# Fitting a minibinder to the helices of maltose O-acetyltransferase

A surface that mixes oily side chains with arginines and histidines poses an awkward problem: a partner has to cover the nonpolar patches without stranding the polar groups away from water. This largely helical site on bacterial maltose O-acetyltransferase was such a surface, and the starting partner was a 68-residue minibinder that met it with a β-sheet.

Target sequence: MFKLKGPSVRESVFLALANHLPRSAWADRHRYVFFRLARVGVKGRCTIWGPLTIRPIGCAGNVEIGANCFINTHVRFGVPRDKVIIGDRVLIGPQVMFETASHSLRYVEGVGRGMTTRPITVESEAWIGGGAIITQGVTIGRGAVVAAGAVVTENVDPYTVVGGVPATYIRSVGLPAQKMAQ

Starting binder: MLTVIEIENFRVYFYSYGKYLFILAKLPEYPSFKEDGAFAILNKNDPDDYEYFDDFDEAIKEFKKKIS

Every structure and outcome here was predicted by computation, and none was tested experimentally. Each mutant was built from, and compared with, the best design so far, the incumbent.

## Ile7Glu

Binder Ile7, on the first strand, rested against target Ala16, Leu17 and His20. My read on Ile7Glu was a large predicted loss in affinity, and it was dropped. The mutant could not be placed reliably on the target, probably because burying a carboxylate in a mostly nonpolar patch was too costly.

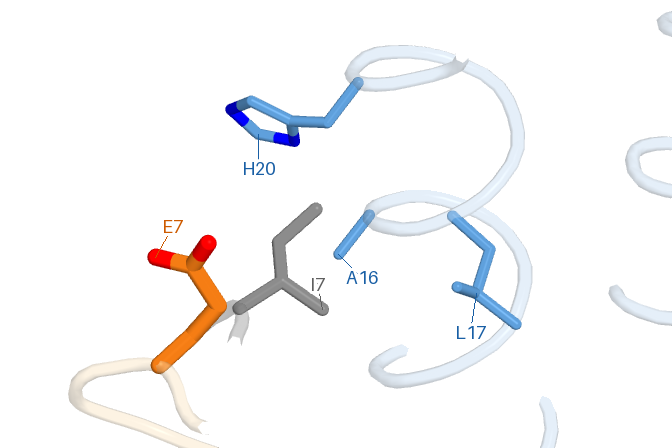
Ile7Glu, with the old side chain in gray, the new one in orange, and target Ala16, Leu17 and His20 in blue. These views use one predicted model apiece and draw its polar contacts as dashes; a bond that most other predictions lack is treated as absent in the text.

## Asp54Glu

Binder Asp54 lay in a loop with no steady hold on the target. With Asp54Glu engineered in, the target was predicted to find an essentially unchanged partner, so the incumbent stayed. Glutamate kept the charge and likewise made no lasting contact.

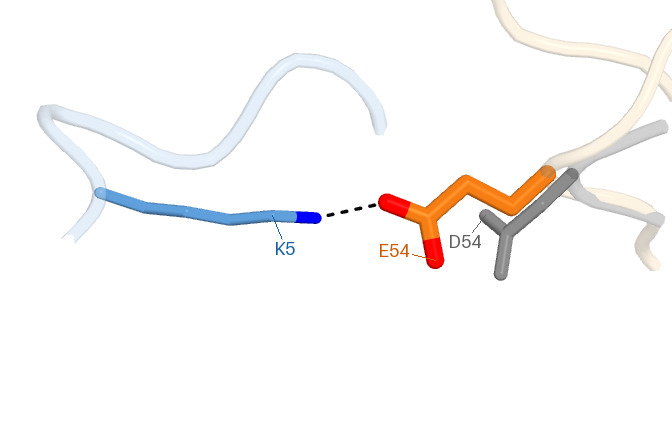
Asp54Glu, shown with target Lys5.

## Leu42Asp/Lys44Arg/Tyr52Arg

On the binder's fourth strand, Leu42 met target Val33, Phe34 and Leu37. Its loop residue Lys44 grazed target His30, and Tyr52, on its fifth strand, lay against target Arg10 and Phe14. Adding these edits was predicted to make binding much weaker, and they were discarded. No reliable binding geometry emerged. I suspect the two new charges at packing positions, though no edit was tested alone.

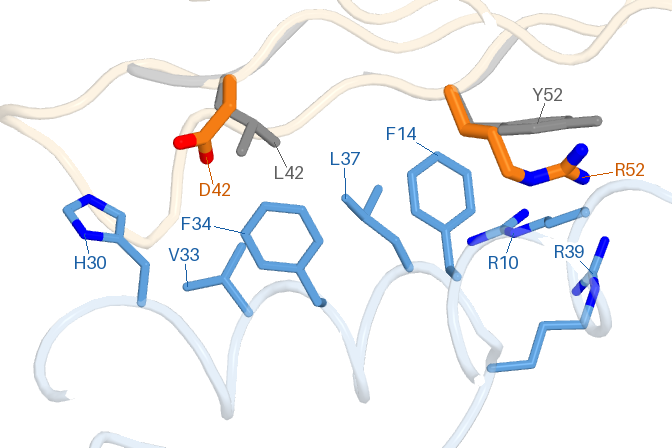
Tyr52Arg and Leu42Asp laid onto the earlier design's pose, with target residues including Arg10, Phe14, Val33, Phe34 and Leu37.

## Leu27Arg

Binder Leu27, on the third strand, had no steady target contact. I read Leu27Arg as a predicted gain in affinity, and this mutant became the incumbent. Arginine made no steady contact in this structure either, although binder Pro47 picked up target His30. A polar side chain may have suited the position better, but the contacts did not clearly explain the gain.

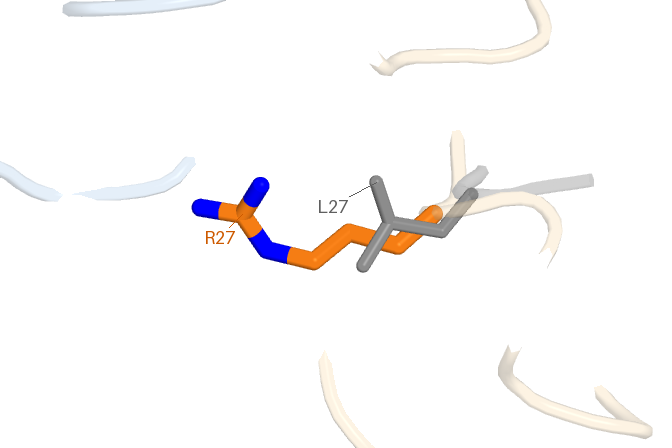
Leu27Arg, with no target residue near enough to draw.

## Gly37Ile/Tyr52Trp

Binder Gly37, on the fourth strand, just reached target Val9, while binder Tyr52 covered target Arg10 and Phe14. With both edits in, the target was expected to find a far looser partner, and neither was kept. Ile37 still only brushed target Val9, and Trp52 held target Arg10 but lost Phe14. Either that lost aromatic packing or the replacement of a flexible glycine could have been responsible.

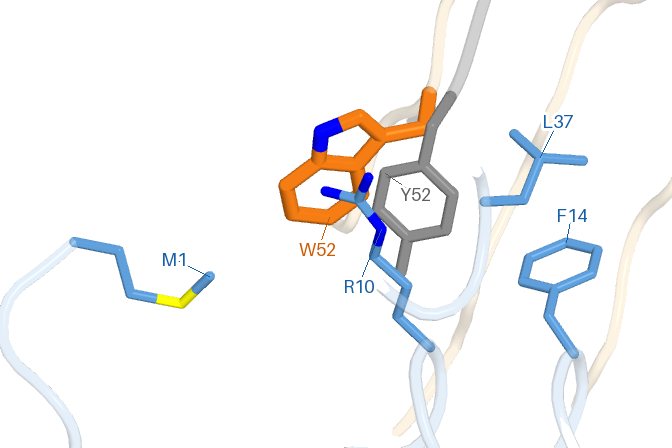
Tyr52Trp, with target Met1, Arg10, Phe14 and Leu37.

## Asp36Tyr/Ala38Leu/Tyr50Phe

The binder's loop residue Asp36 grazed target Val9, and its fourth-strand Ala38 lightly met target Val9, Arg10, Val13 and Phe14. Its fifth-strand Tyr50 leaned on target Val33, Arg36 and Leu37. Adding the three edits weakened predicted binding, so the incumbent stood.

Tyr36 reached target Leu4, Leu38 met target Lys5, Val9 and Val13, and binder Tyr30 and Lys34 also engaged the target's N-terminal stretch. However, Phe50 lost target Val33, and binder Ala25 lost target Val13. The mutant may have traded central packing for less useful peripheral contacts.

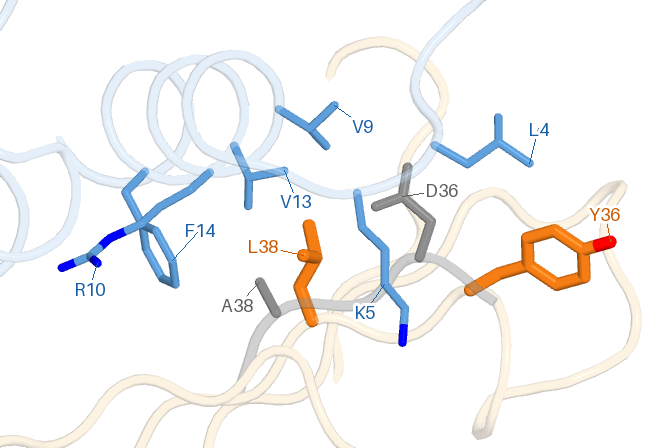
Ala38Leu and Asp36Tyr, with target residues including Leu4, Lys5, Val9 and Val13.

## Ile5Val/Pro47Val/Asp48Val

Binder Ile5, on the first strand, skimmed target Leu17. In a binder loop, Pro47 sat against target His30 and Tyr32, and Asp48 formed a salt bridge with target Arg36. My read of the prediction was no real difference, and the edits were left behind. Val5 made no steady contact, Val47 met target His30 and Val33, and Val48 met target Tyr32. The new packing perhaps offset losing both the salt bridge and binder Ala40's contact with target Leu37.

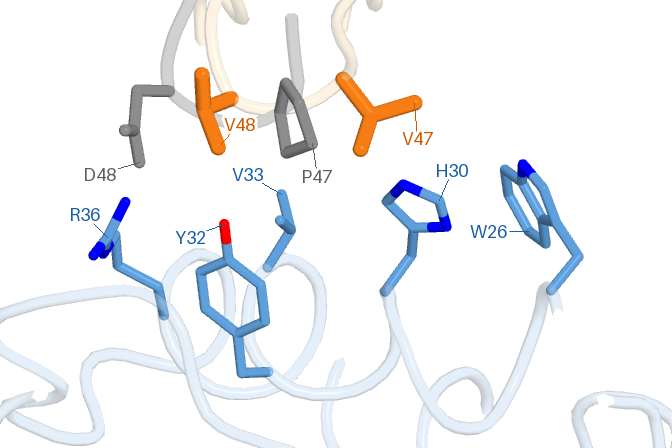
Pro47Val and Asp48Val, with target Trp26, His30, Tyr32, Val33 and Arg36.

## Leu24Phe/Pro31Glu

Neither binder Leu24, on the third strand, nor Pro31, in a loop, touched the target consistently. With these edits engineered in, the target was predicted to find a tighter partner, and the mutant became the incumbent. Neither new residue made steady contact, so the interface offered no explanation. An effect on the binder's own fold was possible.

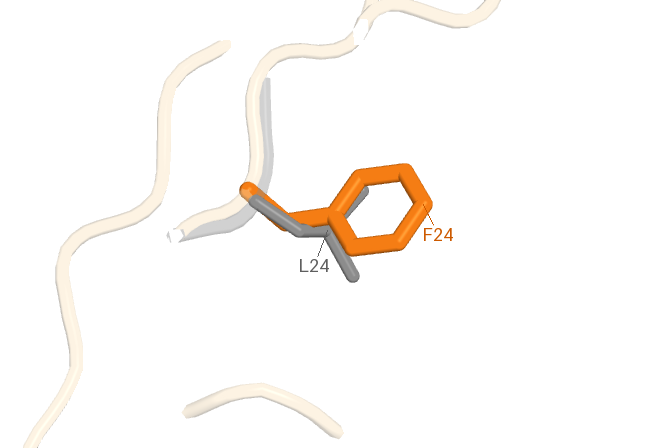
Leu24Phe, with no target residue close enough to show.

## Ile7Tyr

In this incumbent, binder Ile7 lay against target Ala16 and His20. Adding Ile7Tyr was expected to make binding weaker, and the mutant was set aside. Tyrosine kept both partners, but neighbouring binder Glu8 lost target Ala16, suggesting that the ring disturbed the local fit in this background.

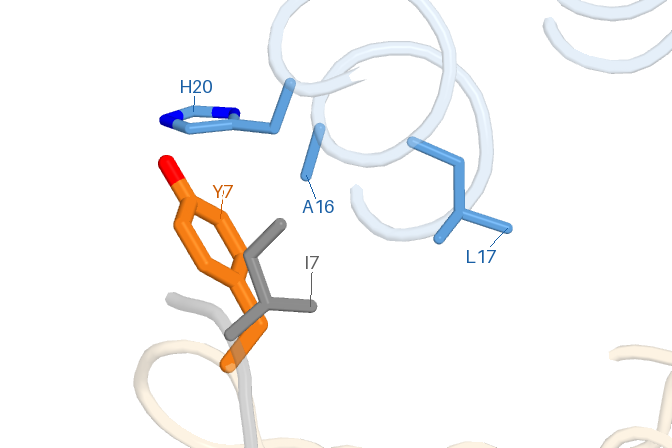
Ile7Tyr, with target Ala16, Leu17 and His20.

## Phe14Leu/Tyr30His

Binder Phe14, on the second strand, touched target Leu17, whereas the binder's loop residue Tyr30 had no steady partner. I read this pair as making no real difference to predicted affinity, and the incumbent remained. Neither replacement held the target, so the phenylalanine's contact appeared dispensable.

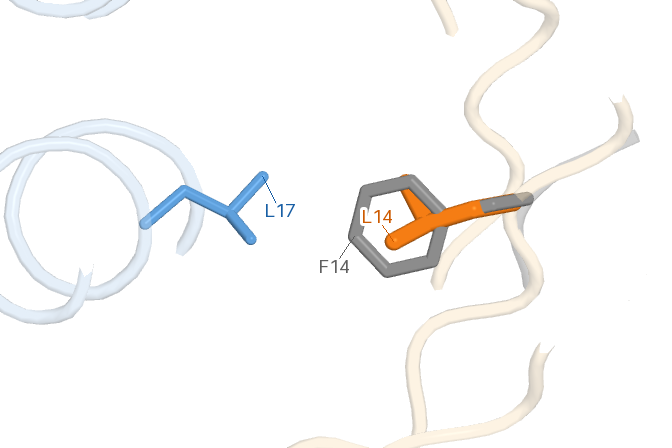
The binder edit Phe14Leu, with target Leu17.

## Gly37Met/Leu42Tyr

Binder Gly37 skimmed target Val9, and binder Leu42 rested on target Phe34. Given these edits, the target was predicted to find a much looser partner, and both were dropped. Met37 gained nothing, while Tyr42 met target His30 and Val33 instead of Phe34. Tyrosine may have fitted poorly in leucine's place, but this was also the second large loss involving Gly37, which left the cause ambiguous.

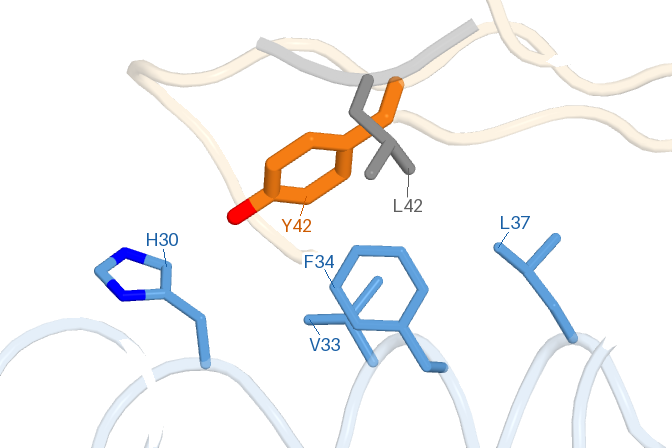
Leu42Tyr, with target His30, Val33, Phe34 and Leu37.

## Arg27Phe

Binder Arg27 by now lay against target Leu4. Adding Arg27Phe made modelled binding weaker, so arginine stayed. Phenylalanine found no lasting contact. Since arginine had also outperformed leucine, the position seemed to prefer a long, flexible, polar side chain to a hydrophobic one.

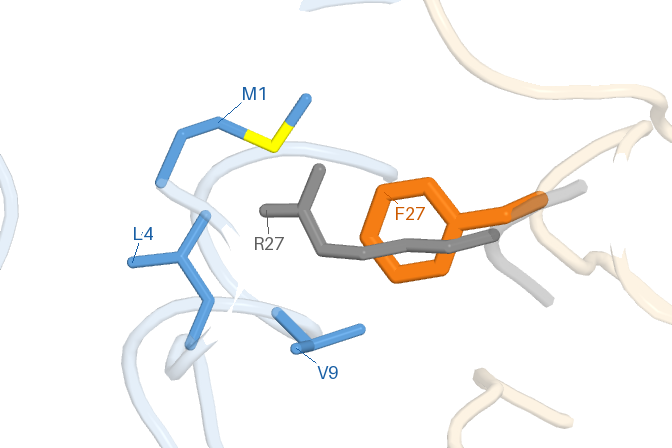
Arg27Phe, with target Met1, Leu4 and Val9.

## Val12Glu

Binder Val12, on the second strand, pressed against target Leu17. My read on Val12Glu was a predicted loss in affinity, and valine was retained. Glutamate only grazed target Val13 and Leu17, whose hydrocarbon side chains presumably offered its charge no compensation for lost water.

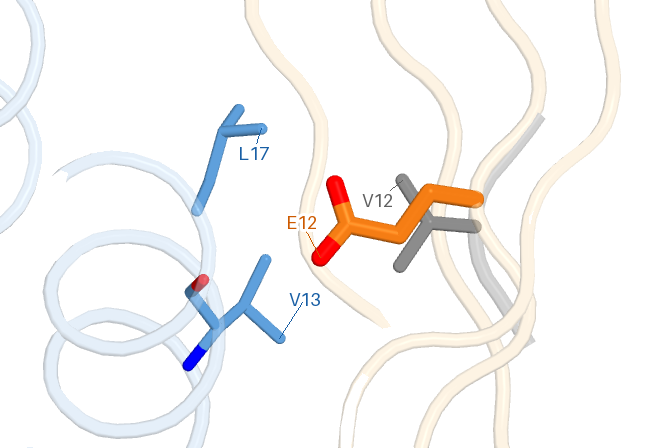
Val12Glu, with target Val13 and Leu17.

## Ile7Tyr/Phe14Leu/Pro28Leu

Binder Ile7 contacted target Ala16 and His20, binder Phe14 contacted target Leu17, and the binder's loop residue Pro28 had no steady partner. With all three edits engineered in, the target was predicted to find a tighter partner, making this the new incumbent.

Tyr7 rested on target Ala16, while Leu14 and Leu28 made no steady contact. Around them, binder Val12 switched from target Leu17 to Val13, binder Ile23 took up Leu17, and binder Arg27 hydrogen-bonded to the backbone of target Pro7. Binder Glu8 and Ala38 lost target Ala16 and Val13, respectively.

Given the earlier results with Ile7Tyr and Phe14Leu, I suspect that removing the proline freed the backbone beside Arg27. Pro28Leu was never tested alone, however, so the gain belonged to the combination.

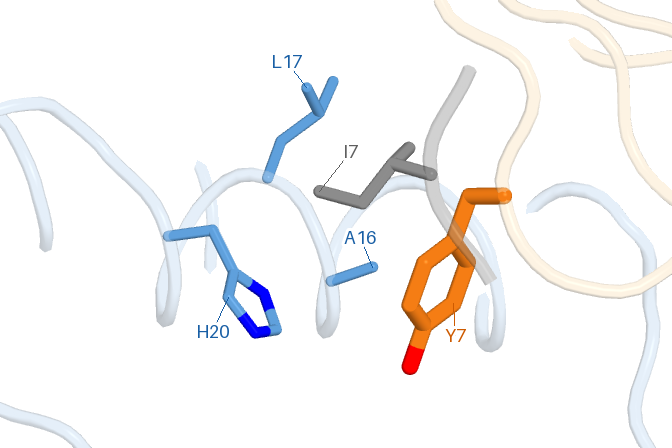
Ile7Tyr within the triple mutant, with target Ala16, Leu17 and His20.

## Phe10Pro/Lys26Thr

Binder Phe10, on the second strand, spanned target Val9, Ser12 and Val13, and binder Lys26, on the third, brushed Val9. Adding these edits was predicted to weaken binding greatly, and they were rejected. The mutant had no dependable placement on the target. Proline removed both an aromatic ring and a backbone NH, plausibly damaging packing and sheet together, though threonine may have contributed.

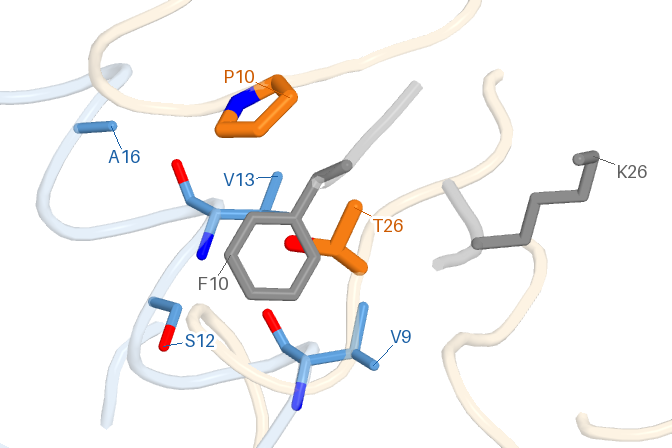
Phe10Pro and Lys26Thr laid onto the earlier design's pose, with target Val9, Ser12, Val13 and Ala16.

## Tyr17Lys

Binder Tyr17, on the second strand, had no persistent target contact. I read Tyr17Lys as no real change in computed affinity, and it was not carried forward. Lysine also stayed clear of the target, which probably explained the indifference.

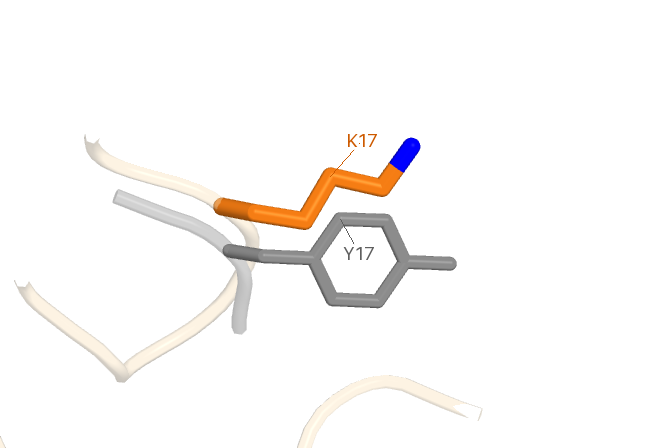
Tyr17Lys, with no target residue within drawing range.

## Val12Phe/Lys26Tyr/Pro47Phe

Binder Val12 sat on target Val13, binder Lys26 grazed target Val9, and binder Pro47 met target His30 and Tyr32. With these three aromatics installed, the target was expected to find a far looser partner, so the incumbent held.

Phe12 kept target Val13, Tyr26 had no steady contact, and Phe47 reached target Trp26, His30, Val33 and Phe34. The binder shifted: its Tyr7 moved from target Ala16 to His20, its Phe10 exchanged target Val9 for Ala16, and its Arg27 lost the hydrogen bond to target Pro7. The combined bulk probably pushed the sheet into a poorer position.

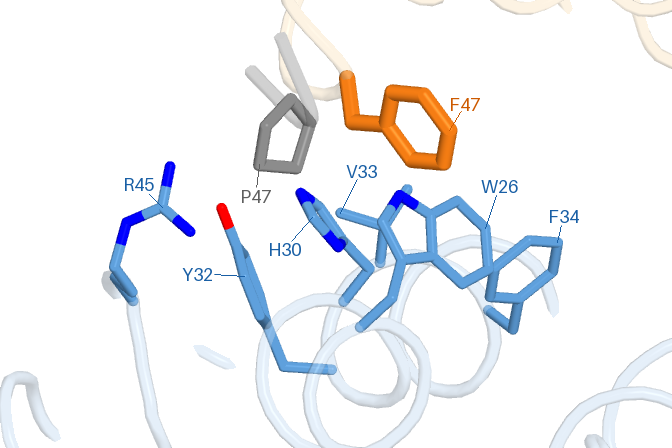
Pro47Phe, with target Trp26, His30, Tyr32, Val33, Phe34 and Arg45.

## Tyr7Phe/Lys26Leu

Binder Tyr7 rested on target Ala16, and binder Lys26 lightly touched target Val9. Adding this pair made predicted binding weaker, and it was not kept. Phe7 reached target Ala16, Leu17 and His20, but Leu26 made no steady contact, and binder Asp46 and Asp48 both lost their salt bridges to target Arg45. Those losses may have outweighed the added packing, though neither edit could be singled out.

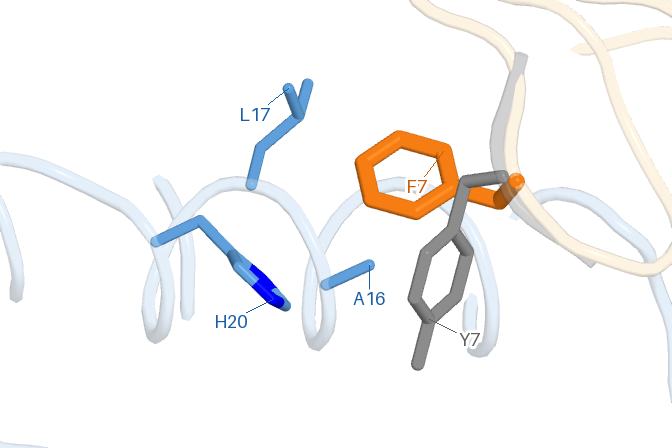
Tyr7Phe, with target Ala16, Leu17 and His20.

## The resulting design and what the target wants

The best design was the Ile7Tyr/Phe14Leu/Pro28Leu mutant, which also inherited Leu27Arg and Leu24Phe/Pro31Glu. It was predicted to bind far better than the start, with a confidently modelled interface.

Final binder: MLTVIEYENFRVYLYSYGKYLFIFAKRLEYESFKEDGAFAILNKNDPDDYEYFDDFDEAIKEFKKKIS

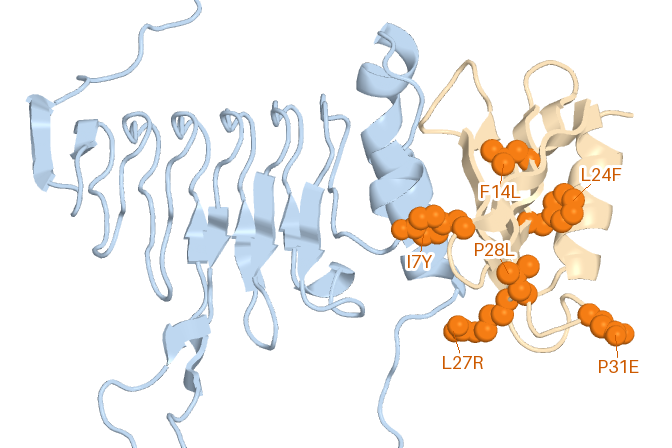
The whole final complex, with the target in pale blue, the binder in pale orange and side chains that differ from the start as orange spheres.

The predictions favored a nonpolar sheet face with modest side chains at its centre. Binder Phe10, Val12, Ile23, Ala25 and Ala38 covered the target helix bearing Val9, Val13, Phe14 and Leu17. Binder Ala40, Leu42, Tyr50 and Tyr52 extended that cover from target Phe14 to Val33, Phe34 and Leu37. Binder position 7 suited an uncharged packing residue, with tyrosine favored only alongside Phe14Leu/Pro28Leu.

Polar contacts belonged at the rim. Binder Arg27 bonded to the backbone of target Pro7, and the backbone of binder Lys44 bonded to target Trp26. Binder Asp46 and Asp48 paired with target Arg45, although one earlier mutant had tolerated losing Asp48.

The predictions argued most directly against acidic residues at binder positions 7 and 12 and hydrophobic ones at 27. Combined edits also cautioned against proline at 10, replacing Lys26 or Gly37, and adding charge or bulk at 42 and 52. Larger side chains often gained contacts in mutants predicted to bind worse, while several retained edits made no steady contact at all, so the predictions seemed to favor the fit of the whole sheet over the reach of any one residue.